# Review of a minibinder against a DUF4440 domain protein

The binder covers a mixed surface on a DUF4440 domain-containing protein from Pseudonocardiaceae: a helical face rich in glutamine and threonine, the neighbouring strands, and the extended stretch near the C-terminus. Everything said here about structure and binding comes from computational prediction, not from measurement.

Target sequence: MLVIAGCDEMPDRDGHDSDVQAPTSSELTTRTEQNDRAAVIEAYDRFWARTHEVPHEPESEWEESMAQVAVDPQLSTTLQGMRFQHEDGVTSYGHVRSRVSEVEIDADEAVVVDCQDASESGQADLDTGERKTVGVERNPIRARMERDTGDGRWKVAEITYPGGEC

Starting binder, 81 residues: QEKEKYSYVFRYEKDGETKYLVIDIEKDGDLETEKLSVLDPEEFKKKFPDKSVPTLSEPQVQQILAFNNPSFSKLIKKFLQ

Predicted starting complex, target first:
Amino acid sequence: MLVIAGCDEMPDRDGHDSDVQAPTSSELTTRTEQNDRAAVIEAYDRFWARTHEVPHEPESEWEESMAQVAVDPQLSTTLQGMRFQHEDGVTSYGHVRSRVSEVEIDADEAVVVDCQDASESGQADLDTGERKTVGVERNPIRARMERDTGDGRWKVAEITYPGGEC
Amino acid sequence: QEKEKYSYVFRYEKDGETKYLVIDIEKDGDLETEKLSVLDPEEFKKKFPDKSVPTLSEPQVQQILAFNNPSFSKLIKKFLQ
């Protein structure tokens, strides 16, 4: 086509400014909510993973390690629990898997509802490794989460066990 | 004693509210499967009518609730002495 040389074909292929679009307010809100949801779930999972790893680290490091995944009252509760288990000659083994069914976020707080699979974890003798207990495959858990103002990370503030079926 | 199922139930106070810690245990030989739950008084009455339960202090309960699987036979029985 020899003709239609318009003025500024060089800038575009007749799309005009079709490649310049900003996301709408609704699209920005949706992406932010998806990012927050993923961060909350990741932090929740990391808390449980660390509860099975940290007891095997030197006790002098426990508080700093757990403070990366928990805030009070859960931080103090978990640290006391690890100390009592150690004094009683048991320690955690294995791992849990989450099956998160709900995440509700309100500013810097969130609630996670999980049907945890704890069937590959439990308590074992600290010295021999002999397994003494095992968790249930479907364990209802509710977690209250907070974004820590000190480092901006989501952390577990309180675990509760509602019971029942899931 | 093999493949036994039973529950331990304790009352405690938290922030001025009465709560009930329930530990459901299934024992199969030397291995115990443990599940924790915390009930309010209405849920407790519905599930365990007319059950008399011992009381634990909040610090004792927090030690149990620190993990989802507390190894009841080693820890909790010491609290009941």

The binder's third strand pairs with the target around Val134 and Tyr161. Its second and third helices, with the loop between them, lie against the helical face. Every substitution is in the binder, and each variant is built on and compared with the reference, the best design up to that point.

## The binder helices and their connecting loop

Lys74→Phe makes the binder far less likely to bind, by the model. The ring keeps the lysine's contact with target Val90 and adds target Lys132. Nearby, however, binder Phe67 loses target Met82, and binder Asn68 loses its hydrogen bond to target Gln116 and its packing against Tyr161. The bulkier residue seems to unseat the loop.

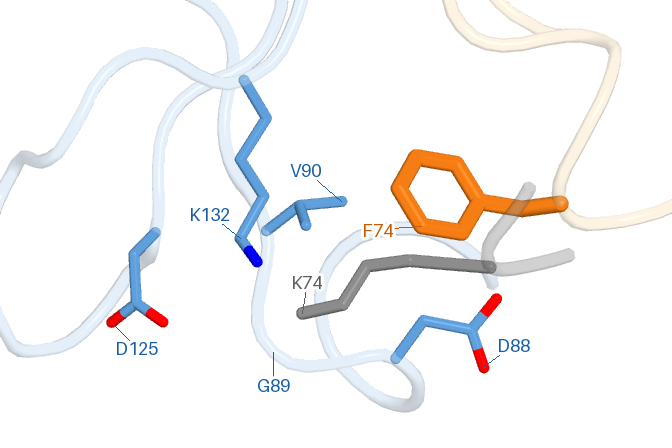
Lys74→Phe near target Asp88, Val90 and Lys132, with the old side chain in gray, the new one in orange and target residues in blue. In every panel, a dashed line is a polar contact in that particular model; the description keeps to bonds found in a majority of the models.

With Ala66→Ile, the predicted chance of binding drops sharply. The alanine rests against target Thr77, whereas the variant cannot be placed on the target with any confidence. A plausible reading is that the helices approach too closely here for a branched side chain.

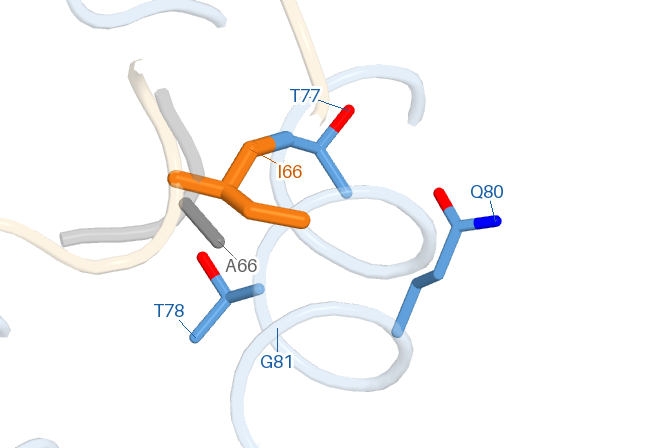
Ala66→Ile beside target Thr77, Thr78, Gln80 and Gly81.

Glu34→Gln, Asn68→Thr and Lys74→His together give a variant the model finds much less likely to bind. Position 34 loses its backbone pairing with target Val134. Thr68 retains target Trp48 and the backbone bond to Tyr161, but lacks the asparagine's bond to Gln116. His74 trades target Val90 for a hydrogen bond to Asp88. No single substitution can be blamed.

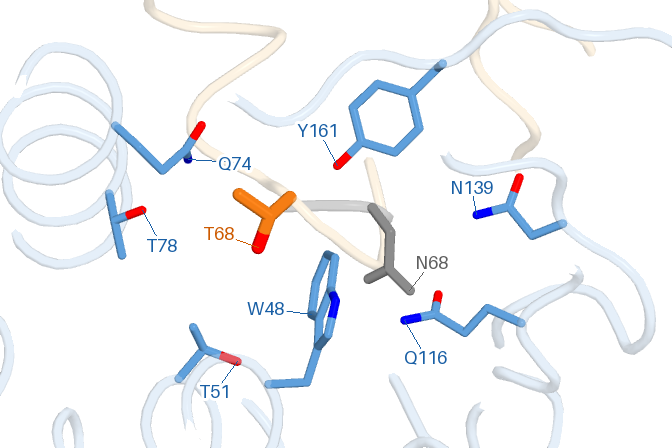
Asn68→Thr among target Trp48, Gln116 and Tyr161.

Combining Phe67→Trp, Asn68→Gly and Leu75→Ile leaves binding less likely in the model. Trp67 moves off target Gly81 and Met82 toward Phe84 and Asp88. Gly68 keeps none of the asparagine's contacts, and Ile75 loses the leucine's faint touch on target Asp88. A new salt bridge from binder Lys74 to target Asp88 apparently cannot make up for the loosened loop.

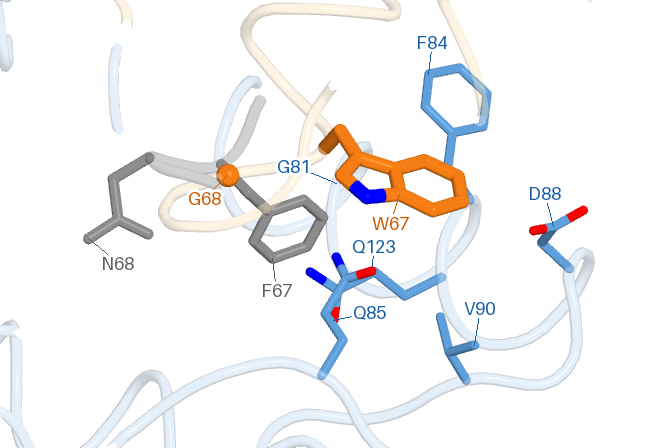
Phe67→Trp and Asn68→Gly near target Gly81, Phe84, Gln85 and Asp88, with the old binder laid onto the new pose.

A variant carrying Leu31→Gln, Leu65→Ser and Ser71→Arg is predicted to be far less likely to bind. In the reference, Leu31 lies along target Arg131 to Val134, Leu65 meets target Tyr161, and Ser71 sits against target Gln123. The variant has no reliable placement, so it is unclear whether the loss of the leucines or the size of the arginine is responsible.

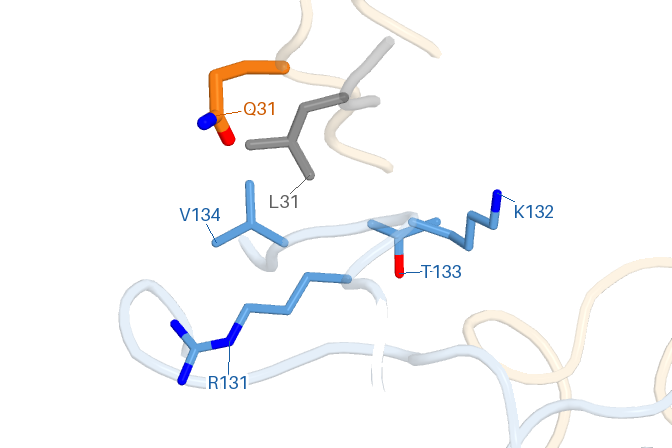
Leu31→Gln beside target Arg131 to Val134, with the variant laid onto the earlier design's pose.

Phe67→His, on its own, greatly lowers the modelled likelihood of binding. The phenylalanine lies across target Gly81, Met82 and Gln85, while histidine only grazes Gly81 and Gln85. Binder Leu65 also loses target Tyr161, and binder Asn68 loses target Gln116. Glycine leaves a hollow on a helix surface, and a nonpolar ring probably fills it better than a smaller, polar one.

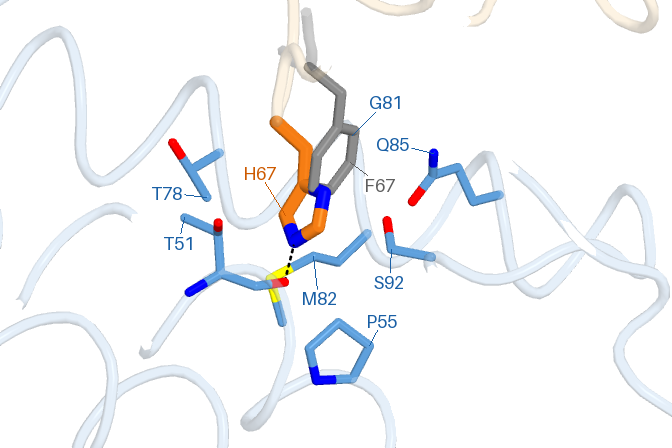
Phe67→His facing target Gly81, Met82 and Gln85.

## The helical face and the strand edge

Ile25→Val, Pro59→Glu and Gln63→Ile make a variant that is more likely to bind, by the model, and it becomes the reference. Ile63 keeps the glutamine's contact with target Phe84 and adds Gln80, a reasonable fit for a hydrophobic side chain beside an aromatic ring. Positions 25 and 59 make no lasting target contact before or after. They could act through the binder's fold, so the credit remains shared.

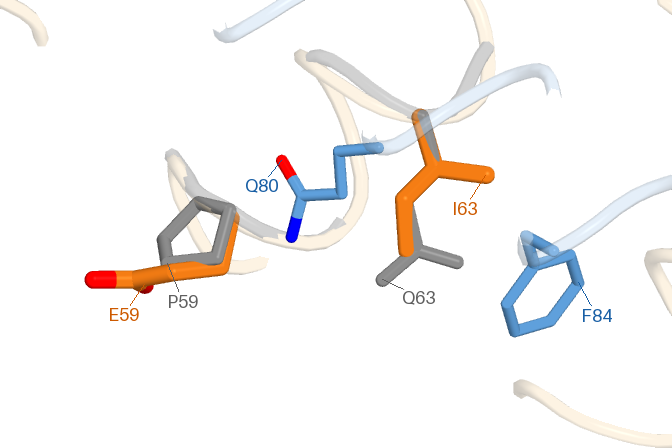
Gln63→Ile and Pro59→Glu with target Gln80 and Phe84.

Lys35→Arg preserves the charge, yet the model rates binding as far less likely. Arginine keeps the hydrogen bond to the backbone of target Gly164 and adds one to that of Arg138, but leaves Val136. Next door, binder Glu34 loses target Thr133 and its pairing with Val134. The arginine's new reach may pull the strand out of position.

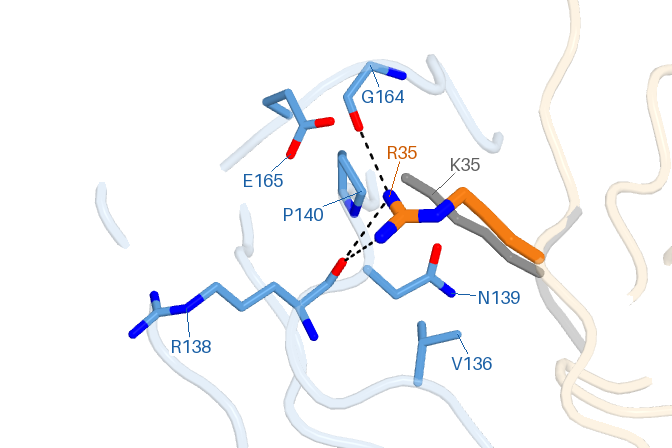
Lys35→Arg near target Val136, Arg138 and Gly164.

For Phe67→Asn, Asn69→Arg and Leu75→Ala, the prediction is a much lower chance of binding. Asn67 merely brushes the helix that the ring covered. Arg69 exchanges the asparagine's contacts at target Gly122 and Gly135 for hydrogen bonds to Thr51, His52 and Ser92. Ala75 still meets target Phe84, as the leucine does in this reference. Contacts along the binder's third strand also fall away, suggesting that the new polar bonds come with a shifted fit.

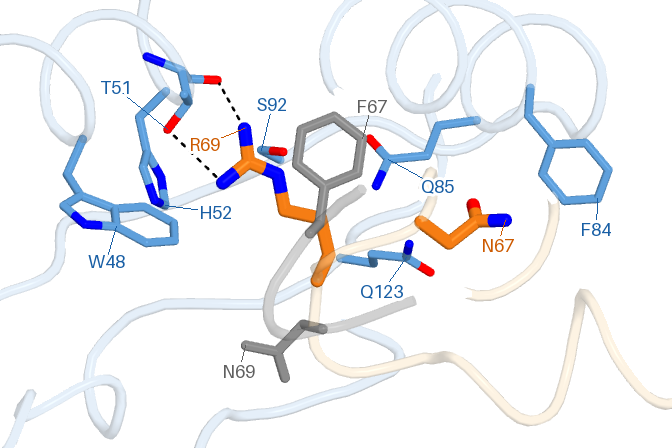
Asn69→Arg and Phe67→Asn among target Thr51, His52, Gln85, Ser92 and Gln123.

Glu34→Phe, Ile63→Arg and Lys74→Asn jointly make binding much less likely in the model. Phe34 loses target Thr133 and the pairing with Val134. Arg63 keeps target Phe84 and forms a salt bridge with Glu87, but gives up Gln80. Asn74 loses the hydrogen bond that the lysine now makes to the backbone of target Asp88. With the loop also slipping, the damage is too widespread to assign.

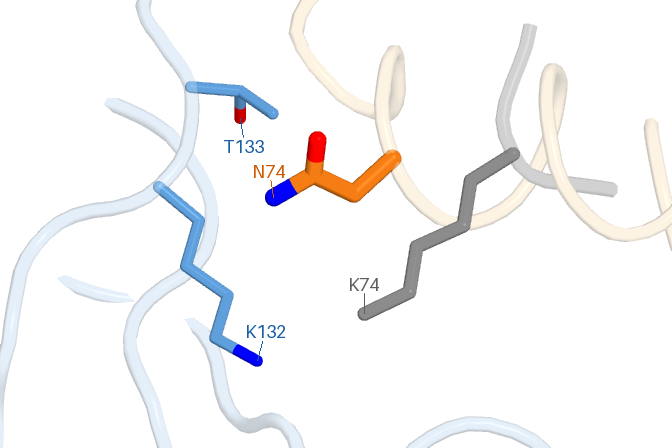
Lys74→Asn near target Lys132 and Thr133, with the old binder laid onto the new pose.

Ser37→Ala raises the predicted likelihood of binding and is carried into the reference. Serine lightly touches target Tyr161 and Gly163, and alanine does the same while also grazing Pro162. Such faint contacts do not explain the gain, although dropping a hydroxyl with no target partner may ease burial.

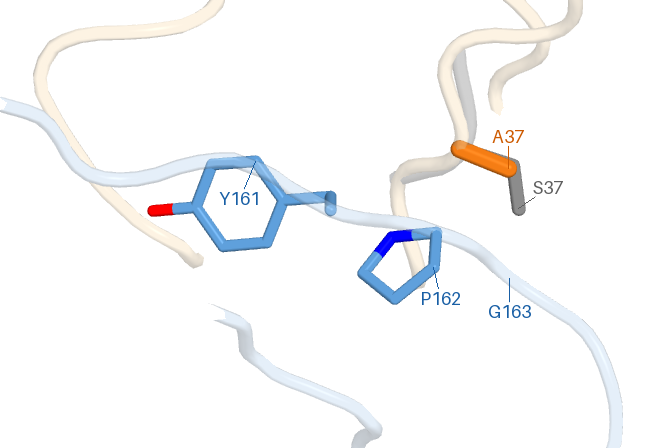
Ser37→Ala beside target Tyr161, Pro162 and Gly163.

## Around target Trp48 and Tyr161

With Asn68→Met, Asn69→Tyr and Lys78→Ile, the binder is far less likely to bind, according to the model. Met68 touches target Phe47 and Trp48 but forfeits the hydrogen bonds to Gln116 and Tyr161. Tyr69 turns from target Gly122, Gln123 and Thr133 toward His52 and Ser92. Ile78 loses target Phe84 and the salt bridge to Asp88. Salt bridges gained elsewhere do not appear to compensate.

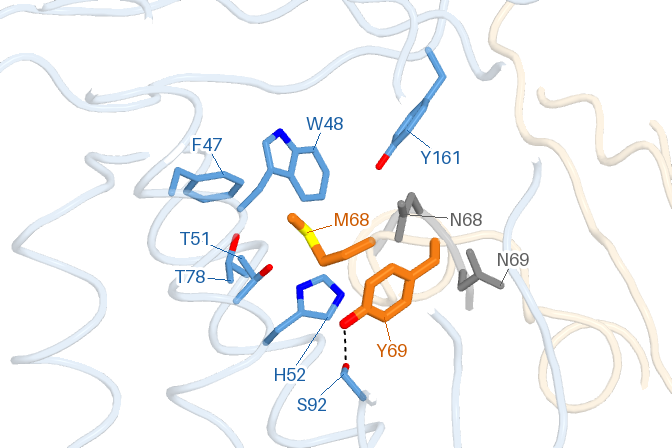
Asn69→Tyr and Asn68→Met near target Phe47, Trp48, His52 and Ser92.

Val38→Thr leaves the modelled chance of binding about the same, and the reference keeps valine. Threonine preserves the backbone pairing with target Tyr161, and its hydroxyl adds a hydrogen bond to that backbone. Binder Lys14 and Glu59 gain bonds to target Glu158 and Gln80 respectively, while binder Pro70 loses one to target Gln85. The new polar contacts may only repay the cost of shedding water.

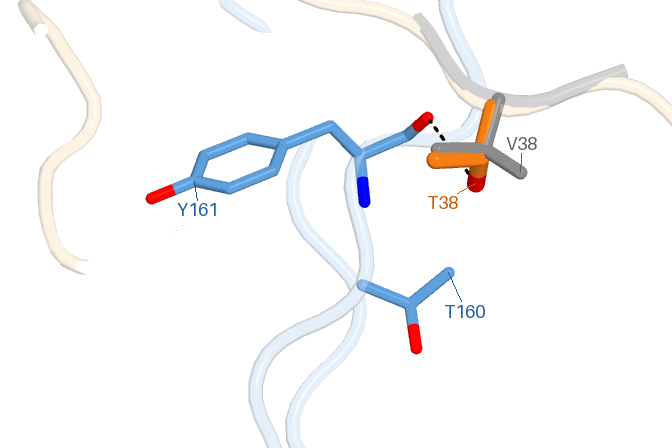
Val38→Thr beside target Thr160 and Tyr161.

The set Glu34→Ala, Lys35→Arg and Phe67→Val is predicted to be much less likely to bind. Ala34 loses the pairing with target Val134. Arg35 keeps target Val136 this time, but bonds to the backbone of Arg138 instead of Gly164. Val67 meets target Gly81 and Gln85 without reaching Met82, and binder Asn68 comes away from target Gln116 and Tyr161. Hydrophobicity without the ring's reach may be insufficient, though Arg35 is already costly alone.

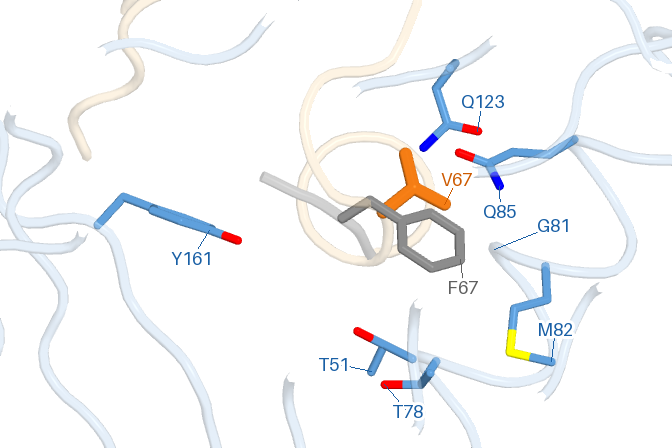
Phe67→Val facing target Gly81, Met82 and Gln85.

Glu59→Phe, Asn68→Leu and Pro70→Arg send the computed likelihood of binding steeply down. Phe59 gains a contact with target Gln80. Leu68, close to asparagine in shape, touches target Trp48 and Thr51 but loses the bonds to Gln116 and Tyr161. Arg70 swaps the proline's backbone bond to target Gln85 for bonds to His52 and Ser92. The strand pairing at binder Glu34 is lost too, which suggests that disturbing the loop affects the strand.

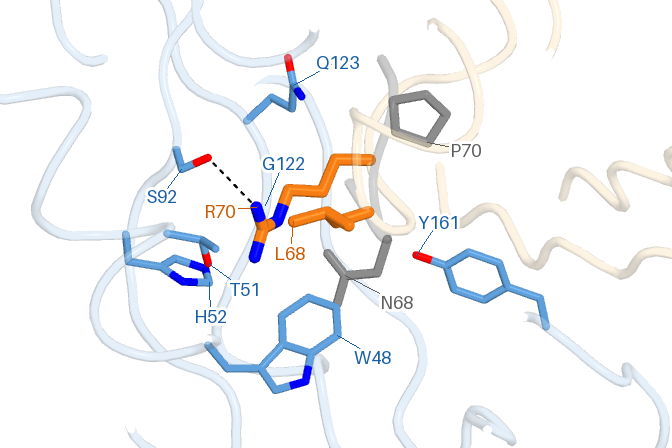
Asn68→Leu and Pro70→Arg among target Trp48, Thr51, His52, Ser92 and Tyr161.

## The strand pairing and the adjacent loop

Glu34→Ile, Val38→Thr and Phe72→His produce a variant the model considers more likely to bind, and all three enter the reference. Ile34 keeps the glutamate's contact with target Thr133 and its pairing with Val134, and its β-branched shape suits a strand. Thr38 again bonds to the backbone of target Tyr161, and position 72 stays clear of the target. Binder Asn69 gains a bond to the backbone of target Ser121 and loses its bond to Gln123. Since Thr38 alone is neutral, the gain probably involves Ile34, His72 or the combination.

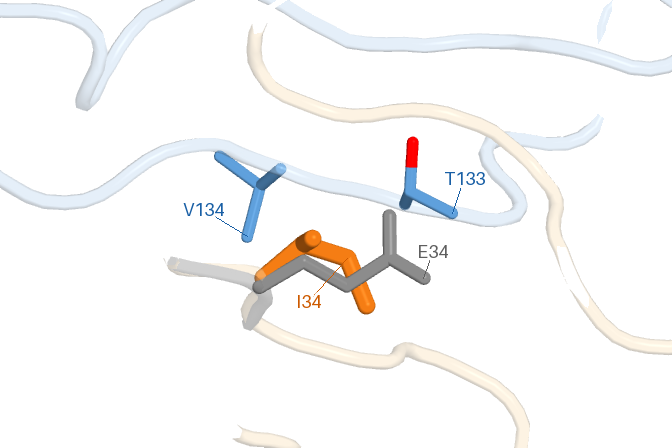
Glu34→Ile against target Thr133 and Val134.

After Glu32→Phe, Thr33→Ala and Asn68→Gln, binding is far less likely by the model. Phe32 keeps the backbone pairing with target Lys132 and Val134, but Ala33 only skims Val134, where the threonine sits firmly. Gln68 holds target Trp48 and Gln116 yet loses Tyr161, and binder Phe67 slips off target Met82. Even one extra methylene may misplace the loop, though this variant does not isolate that effect.

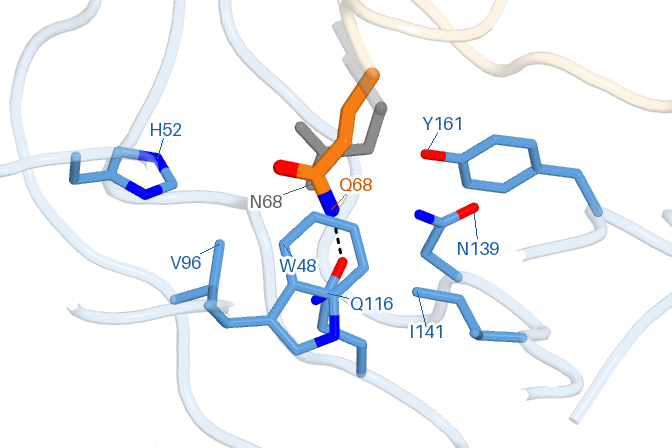
Asn68→Gln among target Trp48, Gln116 and Tyr161.

## What this surface asks of a binder

The best design carries Ile25→Val, Glu34→Ile, Ser37→Ala, Val38→Thr, Pro59→Glu, Gln63→Ile and Phe72→His. By the model, it is far more likely to bind than the starting design, and its interface is predicted with confidence.

Best design: QEKEKYSYVFRYEKDGETKYLVIDVEKDGDLETIKLATLDPEEFKKKFPDKSVPTLSEEQVQIILAFNNPSHSKLIKKFLQ

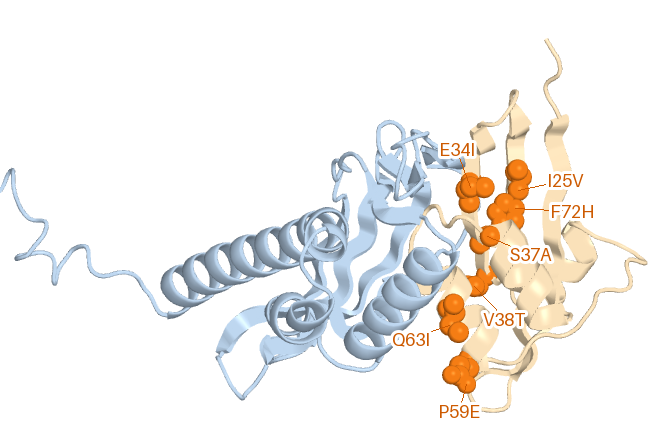
The whole final complex, with the target in pale blue, the binder in pale orange and side chains that differ from the start as orange spheres.

The predictions favor a binder strand that pairs its backbone with target Lys132, Val134 and Tyr161. Binder positions 32, 34 and 38 carry that pairing, supported by leucines at 31 and 36. Isoleucine suits position 34, lysine is preferred to arginine at 35, and alanine to serine at 37. Either valine or threonine serves at 38.

On the helical face, they favor a small residue at binder position 66 against target Thr77, and phenylalanine at 67 over target Gly81, Met82 and Gln85. Binder Ile63, Leu75 and Phe79 give target Phe84 a nonpolar cover, while lysines at 74 and 78 engage target Asp88. Binder Asn68 links target Trp48, Gln116 and Tyr161, and no replacement reproduces all of its contacts, although each comes with other substitutions.

The changes to avoid are added bulk at binder position 66, an aromatic ring at 74, a smaller or polar residue at 67, and probably long side chains at 69 or 70 that reach toward target His52 and Ser92. In these predictions, extra hydrogen bonds and salt bridges do not make up for an unseated loop or a broken strand pairing.